# Mutations in a minibinder designed against a cyanobacterial phosphatase-like domain

The starting design was a three-helix minibinder of 64 residues, modelled against a cyanobacterial protein annotated as "beta-lactamase hydrolase-like protein phosphatase-like domain-containing protein", possibly as a single domain of it. All structures and binding changes described here were computed, and none was measured.

Target sequence: MTDPIRPVNDDYSSAGQLTPEQIQQAAQQEFQAVLNLRSPHEPGTLPDEAEQVAAAGLGYAQAPVSPTTPEGESLAAALAALDGLPKPVLIHCRGGGRATAVALIAIATQDQLSRDAFLEQATAHGLGPEQPQIQQFLRDYYGDPVPARQEVG

Starting design: MSEKSPEELLKEIEEKAEEIYEKSGNKTPLLIYKLLAKWPEPREEYYEYLKEILEAFKRKLENQ

Folding the sequences together gives this model.
């Protein structure tokens, strides 16, 4: 079944992989752009997504963020792409977790949320510190220690 | 030569991020800068990212 589009705030909503129907619905729901956080090499991507989004009259950017590995440049690129798109933006990945995390990070830095307020928002949206983008954000913005599991033998 | 180094681009990114924060209260550009700057190795493979981000910040300041 299709994962629902979930509002995060007035500017950002998150979703899993968009279907062609959801792209049309996003235009009808007055979204102005789509941000795709999936790599083109991930399984189950929509191969003509950029064309379908443009045909629906929406802005489009793709800024791949790894589902498993925190990478500072990837997160920076996703945040910069999100900032440059007209709002409201529909952010999507495969299951919605990366999209929700990027939206919450953008909100937290725009609104200067405390660490505790950010974690309350993340929990309210079903995310915890196990999400790689949240781990990276906690480390790099709030100063949390580097996780031991990041070490490779 | 005529192109800026990755270090020079990062310094400009920081300056623009600080200016955006001062004008708007939005700290997202400073987070973006910090994520880019934590990679102290040569950044030639990421040079296009630095240029794109700097231009995005300049546009944001122009549009206010």
């Amino acid at each position: 079944m299709t994962d629902p589009i979930r509002p995060v705030n007035d500017d950002y909503s998150s979703a899993g992989q968009l279907t062609p129907e959801q792209i049309q619905q996003a235009a009808q729901q007055e979204f102005q752009a789509v941000l795709n956080l999936r790599s083109p090499h991930e399984p189950g991507t929509l191969p003509d997504e950029a064309e379908q989004v443009a045909a629906a009259g929406l802005g489009y950017a793709q800024a791949p963020v790894s589902p498993t590995t925190p990478e500072g440049e990837s997160l920076a690129a996703a945040l910069a792409a999100l900032d440059g798109l007209p709002k409201p933006v529909l952010i999507h990945c495969r299951g919605g977790g990366r999209a929700t995390a990027v939206a919450l990070i953008a909100i937290a830095t725009q609104d200067q949320l405390s660490r505790d307020a950010f974690l309350e928002q993340a929990t309210a949206h079903g995310l915890g510190p196990e999400q790689p983008q949240i781990q990276q954000f906690l480390r790099d913005y709030y100063g949390d220690p580097v996780p031991a599991r990041q070490e490779v033998g | 030569m005529s192109e800026k180094s990755p270090e020079e681009l990062l310094k400009e990114i920081e300056e623009k991020a600080e200016e955006i924060y001062e004008k708007s209260g939005n700290k997202t550009p400073l987070l973006i800068y910090k994520l880019l700057a934590k990679w102290p190795e040569p950044r030639e493979e990421y040079y296009e990212y630095l240029k794109e981000i700097l231009e995005a910040f300049k546009r944001k300041l122009e549009n206010q």

The binder's second helix lay across a largely helical surface, with Leu31, Ile32 and Leu35 facing a patch that included target Leu75, Ala76, Leu79 and Phe137. At one end, binder residues 25 to 28 met target Thr109, Gln110 and Gln112. From the third helix, Tyr46, Tyr49 and Lys60 reached target Glu73, Ala77 and Asp83, respectively.

Each candidate was made from, and compared with, the best design to that point, called the working design. All mutations were in the binder.

## 1. p.Tyr49Asp

With p.Tyr49Asp in place, the target was predicted to be engaged worse than by the working design. Tyr49, in the third helix, had rested against target Ala77, and the candidate could not be placed reliably. A short, charged aspartate would probably cover that methyl group poorly and might also be repelled by target Glu73.

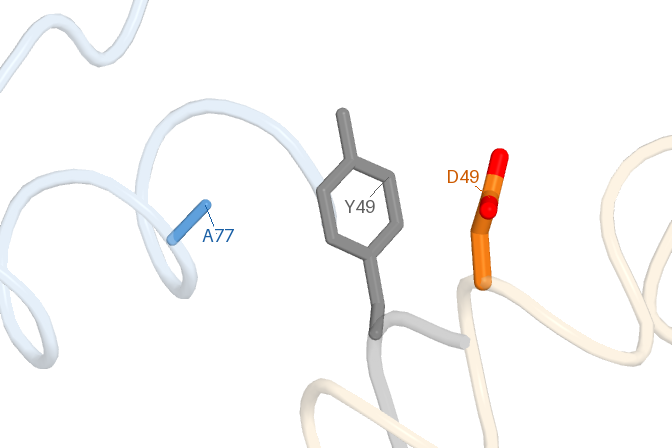
Mutation p.Tyr49Asp beside target Ala77, overlaid on the working design's pose, with the old side chain gray, the new one orange and target residues blue. These views use one predicted model apiece and draw its polar contacts as dashes; some don't hold up in repeat predictions, and the text doesn't count them.

## 2. p.Lys27Gln

The p.Lys27Gln variant's predicted binding paralleled that of the working design. Lys27, at the start of the second helix, had made a main-chain hydrogen bond with target Thr109 and lain against Thr109, Gln112 and Tyr141. Glutamine kept these contacts and added hydrogen bonds to Gln112 and Tyr141, while binder Leu36 lost touch with target Glu73. The positive charge appeared dispensable, but the new bonds brought no net gain, and the mutation was not retained.

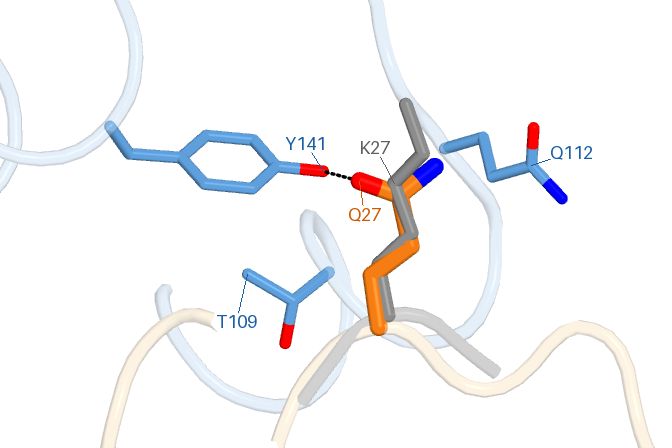
Mutation p.Lys27Gln with target Thr109, Gln112 and Tyr141.

## 3. p.Lys27Gln and p.Tyr49Asp

The variant combining p.Lys27Gln and p.Tyr49Asp was expected to bind less avidly than the working design. No dependable pose was obtained. Since the glutamine alone had been neutral and the aspartate alone unfavorable, the likely cause was replacement of the ring that had covered target Ala77.

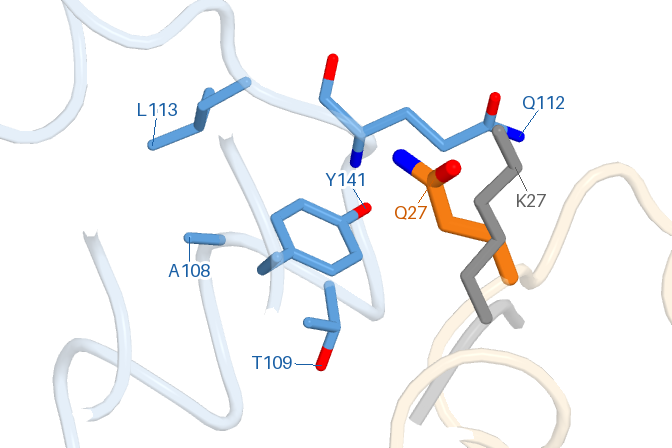
Mutation p.Lys27Gln overlaid on the working design's pose, near target Thr109, Gln112 and Tyr141.

## 4. p.Asn26Gln and p.Tyr46Asn

Here p.Asn26Gln and p.Tyr46Asn together lowered predicted binding. Asn26, in the loop before the second helix, had touched target Gln110, and Tyr46, in the third helix, had leaned on target Glu73. The candidate's placement was uncertain. A longer amide may have fitted the loop poorly, or asparagine may have fallen short of Glu73; the effects could not be separated.

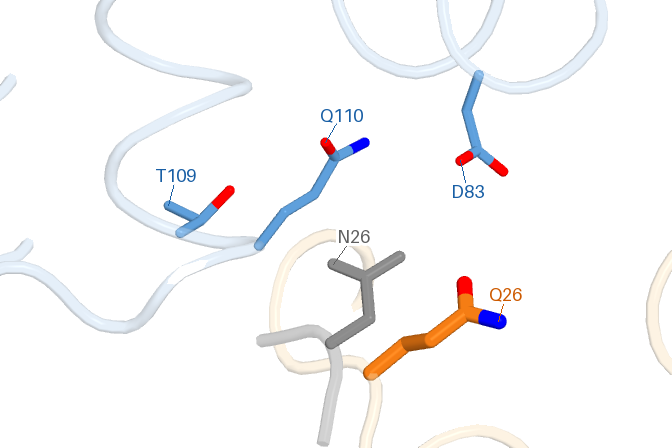
Mutation p.Asn26Gln with target Asp83, Thr109 and Gln110.

## 5. p.Gly25Leu and p.Thr28Ser

With p.Gly25Leu and p.Thr28Ser in place, modelled engagement of the target was far worse than with the working design. The backbone of Gly25 had hydrogen-bonded to target Gln112, while Thr28 had bonded to target Thr109 and nestled against Leu79. No convincing complex emerged. Leucine disfavors some turn geometries open to glycine, and serine keeps threonine's hydroxyl but lacks its methyl group, so either mutation could have contributed.

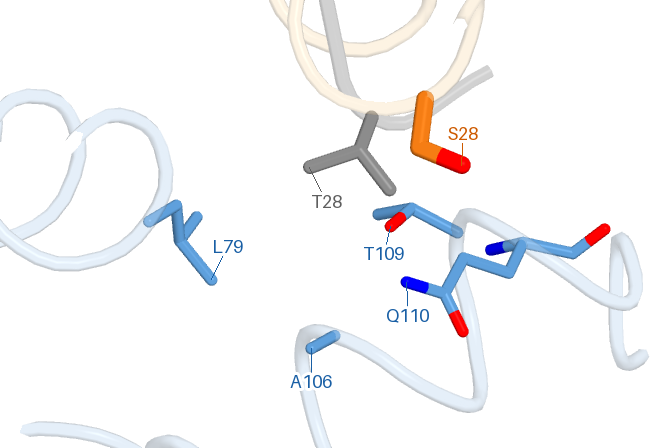
Mutation p.Thr28Ser with target Leu79, Ala106, Thr109 and Gln110.

## 6. p.Asn26Asp and p.Lys27Phe

The computed binding of the p.Asn26Asp and p.Lys27Phe variant roughly matched that of the working design. Asp26 gave up asparagine's contact with target Gln110 and sat near the like charge of target Asp83. Phe27 preserved the main-chain bond to target Thr109 and the packing against Thr109 and Tyr141, but not Gln112. Binder Thr28 also parted from target Leu79. Position 27 seemed to accommodate a ring, perhaps because its main-chain bond needed no particular side chain. Neither mutation was retained from this candidate.

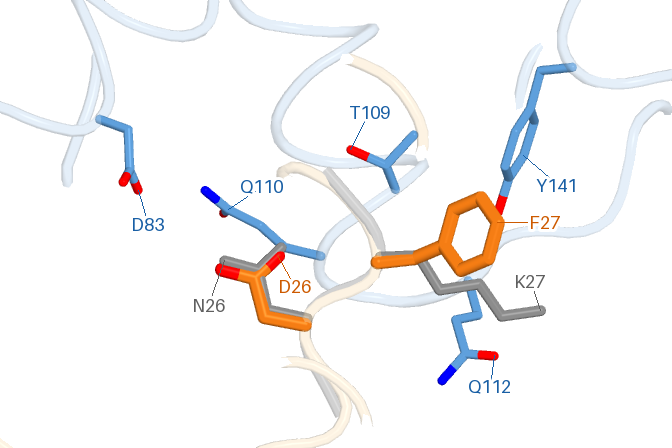
Mutations p.Asn26Asp and p.Lys27Phe with target Asp83, Thr109, Gln110, Gln112 and Tyr141.

## 7. p.Lys27Asn and p.Leu35Gln

The variant carrying p.Lys27Asn and p.Leu35Gln was predicted to bind far less avidly than the working design. Leu35, in the middle of the interface, had contacted target Gly72, Leu75, Ala76, Gln136 and Asp140. The candidate had no trustworthy pose. Burying a polar amide against Leu75 and Ala76 was a plausible cost, although the shorter side chain at position 27 may have shared responsibility.

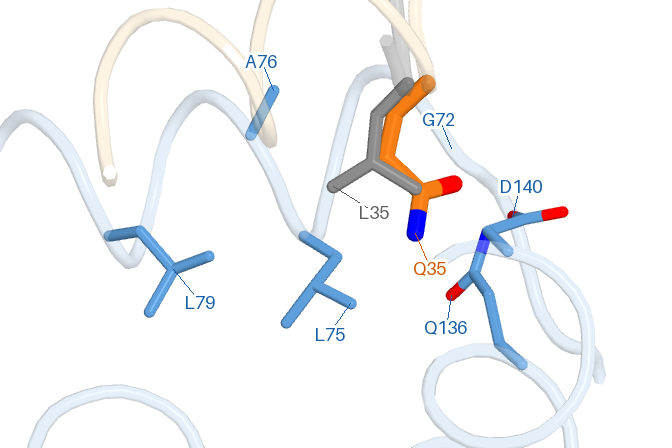
Mutation p.Leu35Gln overlaid on the working design's pose, near target Gly72, Leu75, Ala76, Gln136 and Asp140.

## 8. p.Tyr21Phe and p.Asn26Gly

Here p.Tyr21Phe and p.Asn26Gly sharply lowered computed binding. Tyr21, in the first helix, had only grazed target Gln112, and Asn26 had met target Gln110. The candidate's position on the target was unresolved. These modest contacts did not explain so large a decline; a more flexible loop or the missing tyrosine hydroxyl may have unsettled the binder itself.

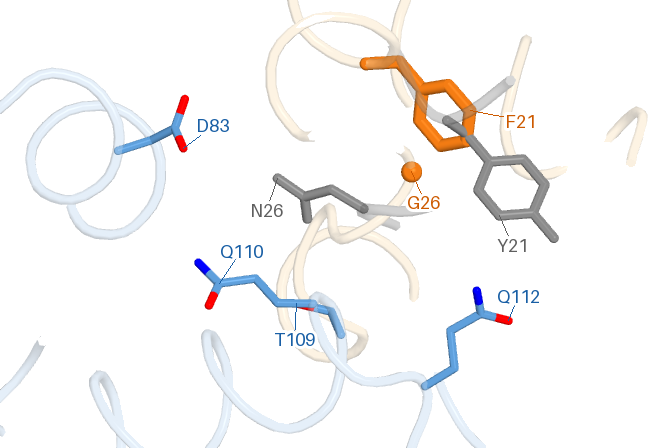
Mutations p.Tyr21Phe and p.Asn26Gly overlaid on the working design's pose, near target Asp83, Thr109, Gln110 and Gln112.

## 9. p.Thr28Ser and p.Ile53Gln

With p.Thr28Ser and p.Ile53Gln in place, the target was predicted to be engaged much more poorly than by the working design. Thr28 had contacted target Leu79 and Thr109, whereas Ile53, in the third helix, had merely brushed target Ala80. No reliable arrangement was found. Both candidates containing Ser28 had now fared badly, which suggested a role for the threonine methyl, but serine was never tested alone. Glutamine could also have disturbed nonpolar packing around position 53.

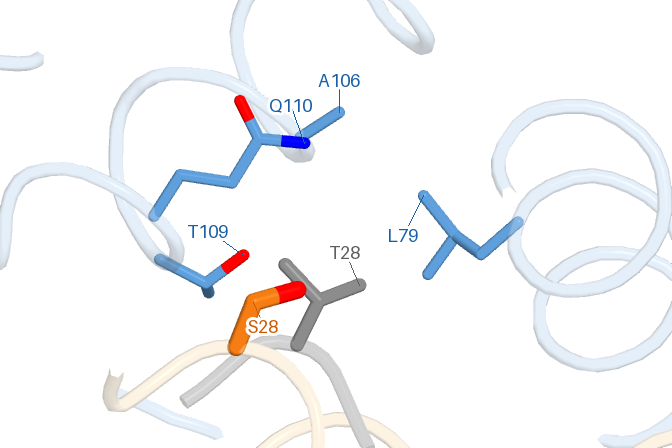
Mutation p.Thr28Ser overlaid on the working design's pose, near target Leu79, Ala106, Thr109 and Gln110.

## 10. p.Leu35Ala and p.Tyr49Phe

The p.Leu35Ala and p.Tyr49Phe variant's modelled binding fell far below that of the working design. Its pose was too uncertain for contacts to be assigned. Phenylalanine retained the ring that had covered target Ala77, whereas alanine removed most of the side chain that had reached target Leu75 and Ala76. A central cavity was the more plausible explanation, though loss of the tyrosine hydroxyl was not excluded.

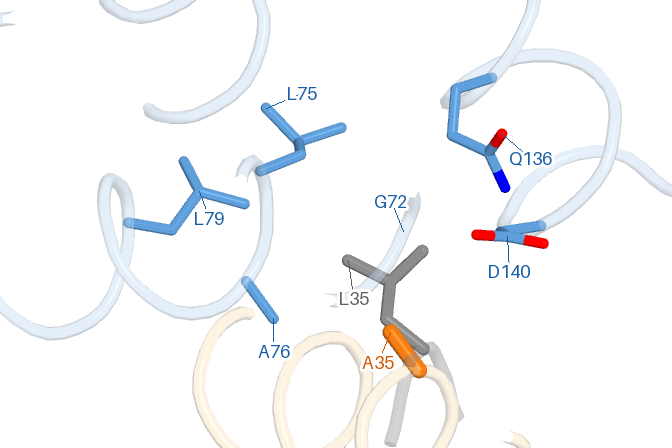
Mutation p.Leu35Ala with target Gly72, Leu75, Ala76, Leu79, Gln136 and Asp140.

## 11. p.Lys27Arg and p.Tyr46Asp

The variant with p.Lys27Arg and p.Tyr46Asp was expected to bind more weakly than the working design. It could not be positioned with confidence. Arginine preserved the long, positive character of the residue beside target Thr109, Gln112 and Tyr141, while aspartate put a negative charge where a ring had met target Glu73. Repulsion was possible, but the earlier decline with neutral Asn46 suggested that losing the ring might itself matter. Neither replacement of Tyr46 was tested alone.

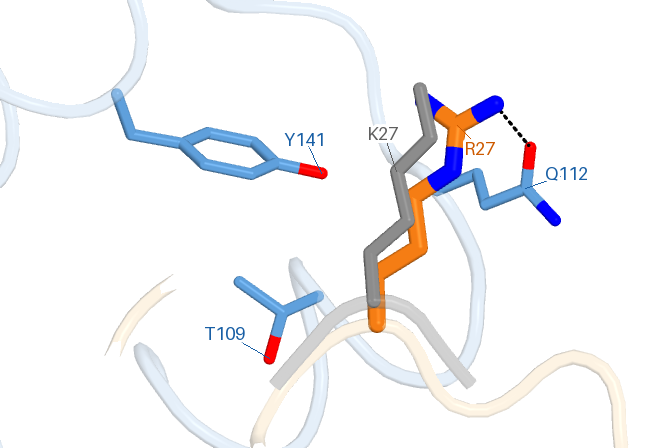
Mutation p.Lys27Arg with target Thr109, Gln112 and Tyr141.

## 12. p.Lys60Arg

Here p.Lys60Arg kept predicted binding about steady. Lys60, late in the third helix, had formed a salt bridge with target Asp83. Arginine instead bonded to the backbone of target Ala80 and lay against Gly84. Binder Ile53 gained contact with target Ala77, while Thr28 lost target Leu79 and Lys34 lost its bond to the backbone of target Asp140. These exchanges apparently balanced, and lysine was kept.

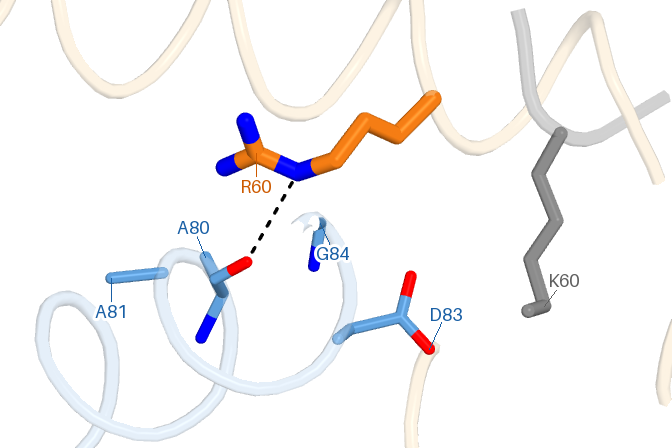
Mutation p.Lys60Arg with target Ala80, Ala81, Asp83 and Gly84.

## 13. p.Leu31Ala and p.Pro40Glu

With p.Leu31Ala and p.Pro40Glu in place, the target was predicted to be engaged better than by the working design. Leu31, in the second helix, had touched target Leu79, Thr109, Phe137 and Tyr141; alanine kept only Thr109 and Tyr141. Loop position 40 made no persistent target contact as either proline or glutamate.

Neighboring contacts rearranged. Binder Lys27 gained a hydrogen bond to target Gln112, Thr28 met target Asp83, and Lys34 bonded to the backbone of target Tyr141. Meanwhile, Gly25 lost its bond to Gln112, and Lys27 disengaged from target Thr109. The smaller side chain may have let the helix settle differently, or replacing proline may have relaxed the following loop. Neither was isolated, and both were carried into the new working design.

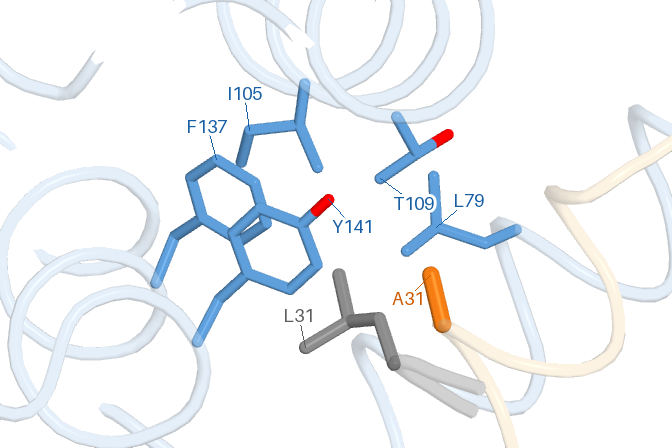
Mutation p.Leu31Ala with target Leu79, Ile105, Thr109, Phe137 and Tyr141.

## 14. p.Leu36Arg

The p.Leu36Arg variant's computed binding greatly underperformed that of the working design. Leu36, in the second helix, had packed against target Glu73 and Ala76, and the candidate yielded no credible pose. Although arginine could in principle pair with Glu73, its length and charge were probably ill suited to close nonpolar packing over Ala76.

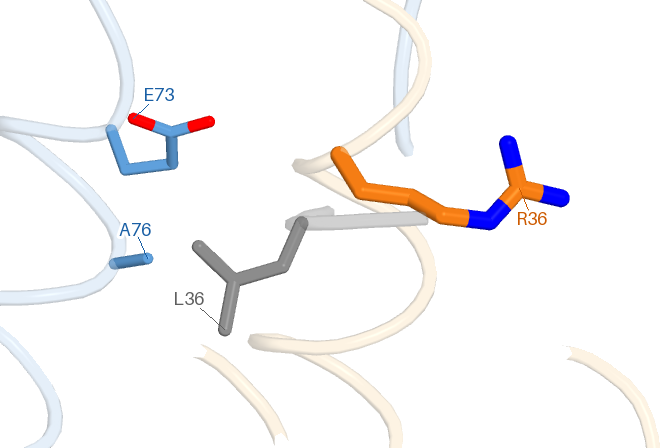
Mutation p.Leu36Arg with target Glu73 and Ala76.

## 15. p.Leu35Met

The p.Leu35Met variant was predicted to bind far more avidly than the working design. In that design, Leu35 had contacted target Ala76, Asp140 and Tyr141. Methionine left Ala76, kept Asp140 and Tyr141, and reached Leu75, Leu79 and Phe137. Binder Lys27, Thr28 and Ala56 also gained packing against target Gln110, Thr109 and Ala80, respectively.

The longer, unbranched side chain apparently extended further into the hydrophobic patch. Because Leu79 and Phe137 were the partners given up by position 31, the benefit may have depended on room left by Ala31. This candidate became the working design.

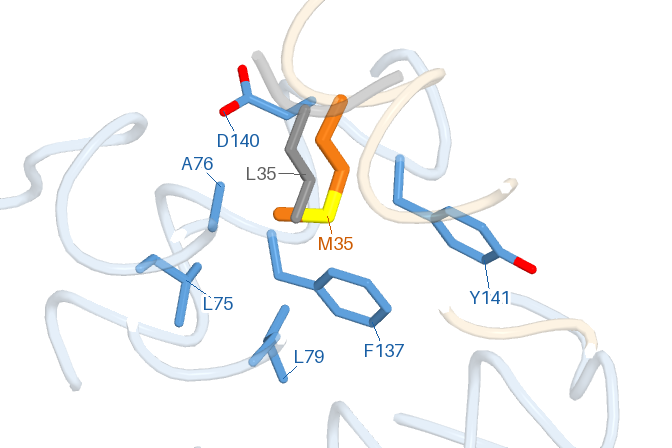
Mutation p.Leu35Met with target Leu75, Ala76, Leu79, Phe137, Asp140 and Tyr141.

## 16. p.Asn26Asp and p.Ala56Val

Here p.Asn26Asp and p.Ala56Val together raised predicted binding. Asn26 had by then been hydrogen-bonded to target Asp83; aspartate bonded to target Gln110 instead, despite remaining near the like charge of Asp83. Val56, in the third helix, maintained alanine's contact with target Ala80 using a larger nonpolar group. Binder Thr28 gained a hydrogen bond to Gln110, and Lys60 lost its packing against Asp83.

Bonding around Gln110, fuller coverage of Ala80, or both may have accounted for the gain. Asp26 had earlier appeared in a neutral candidate, so its own contribution remained uncertain. Both mutations were retained.

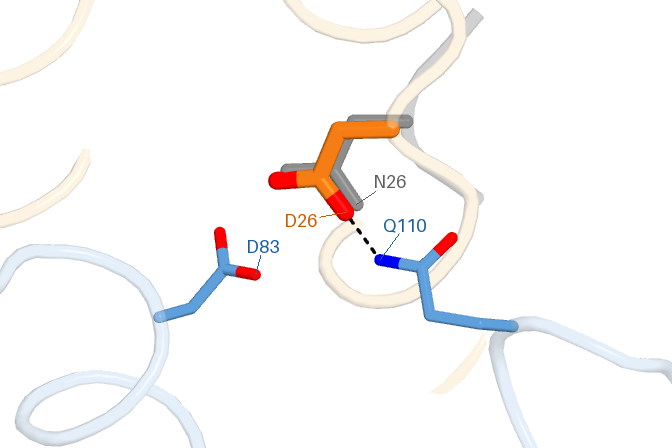
Mutation p.Asn26Asp with target Asp83 and Gln110.

## The final design and the target's preferences

Candidate 16 was the best design overall, carrying p.Asn26Asp, p.Leu31Ala, p.Leu35Met, p.Pro40Glu and p.Ala56Val. Its interface was modelled with confidence, and its predicted binding was far better than that of the starting design.

Final design: MSEKSPEELLKEIEEKAEEIYEKSGDKTPLAIYKMLAKWEEPREEYYEYLKEILEVFKRKLENQ

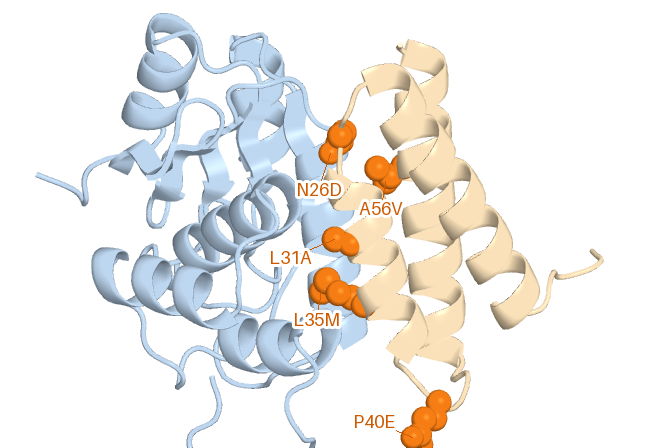
The whole final complex, with the target pale blue, the binder pale orange and side chains that differ from the starting design as orange spheres.

The predictions favored a nonpolar center, with a long, flexible methionine at binder position 35 reaching target Leu75, Leu79, Phe137 and Tyr141, alongside a small residue at 31. Binder Ile32, Leu36, Ile53, Val56 and Phe57 supplied hydrophobic cover for target Ala76, Ala77, Leu79 and Ala80. Tyrosines at 46 and 49 were preferred over short polar residues near target Glu73 and Ala77.

At the edges, the models favored hydrogen-bonding groups: binder Asp26, Lys27 and Thr28 toward target Thr109, Gln110 and Gln112, and Lys34 and Lys38 toward the backbone of target Tyr141 and Arg139. Position 27 had also tolerated glutamine or phenylalanine, and position 60, beside target Asp83, accepted lysine or arginine.

The clearest changes to avoid, according to the predictions, were arginine at 36 and aspartate at 49. On the weaker evidence of paired mutations, they also disfavored a small or polar residue at 35, serine at 28, short polar residues at 46, glutamine at 53, and changes that add or remove glycine in the loop before the second helix.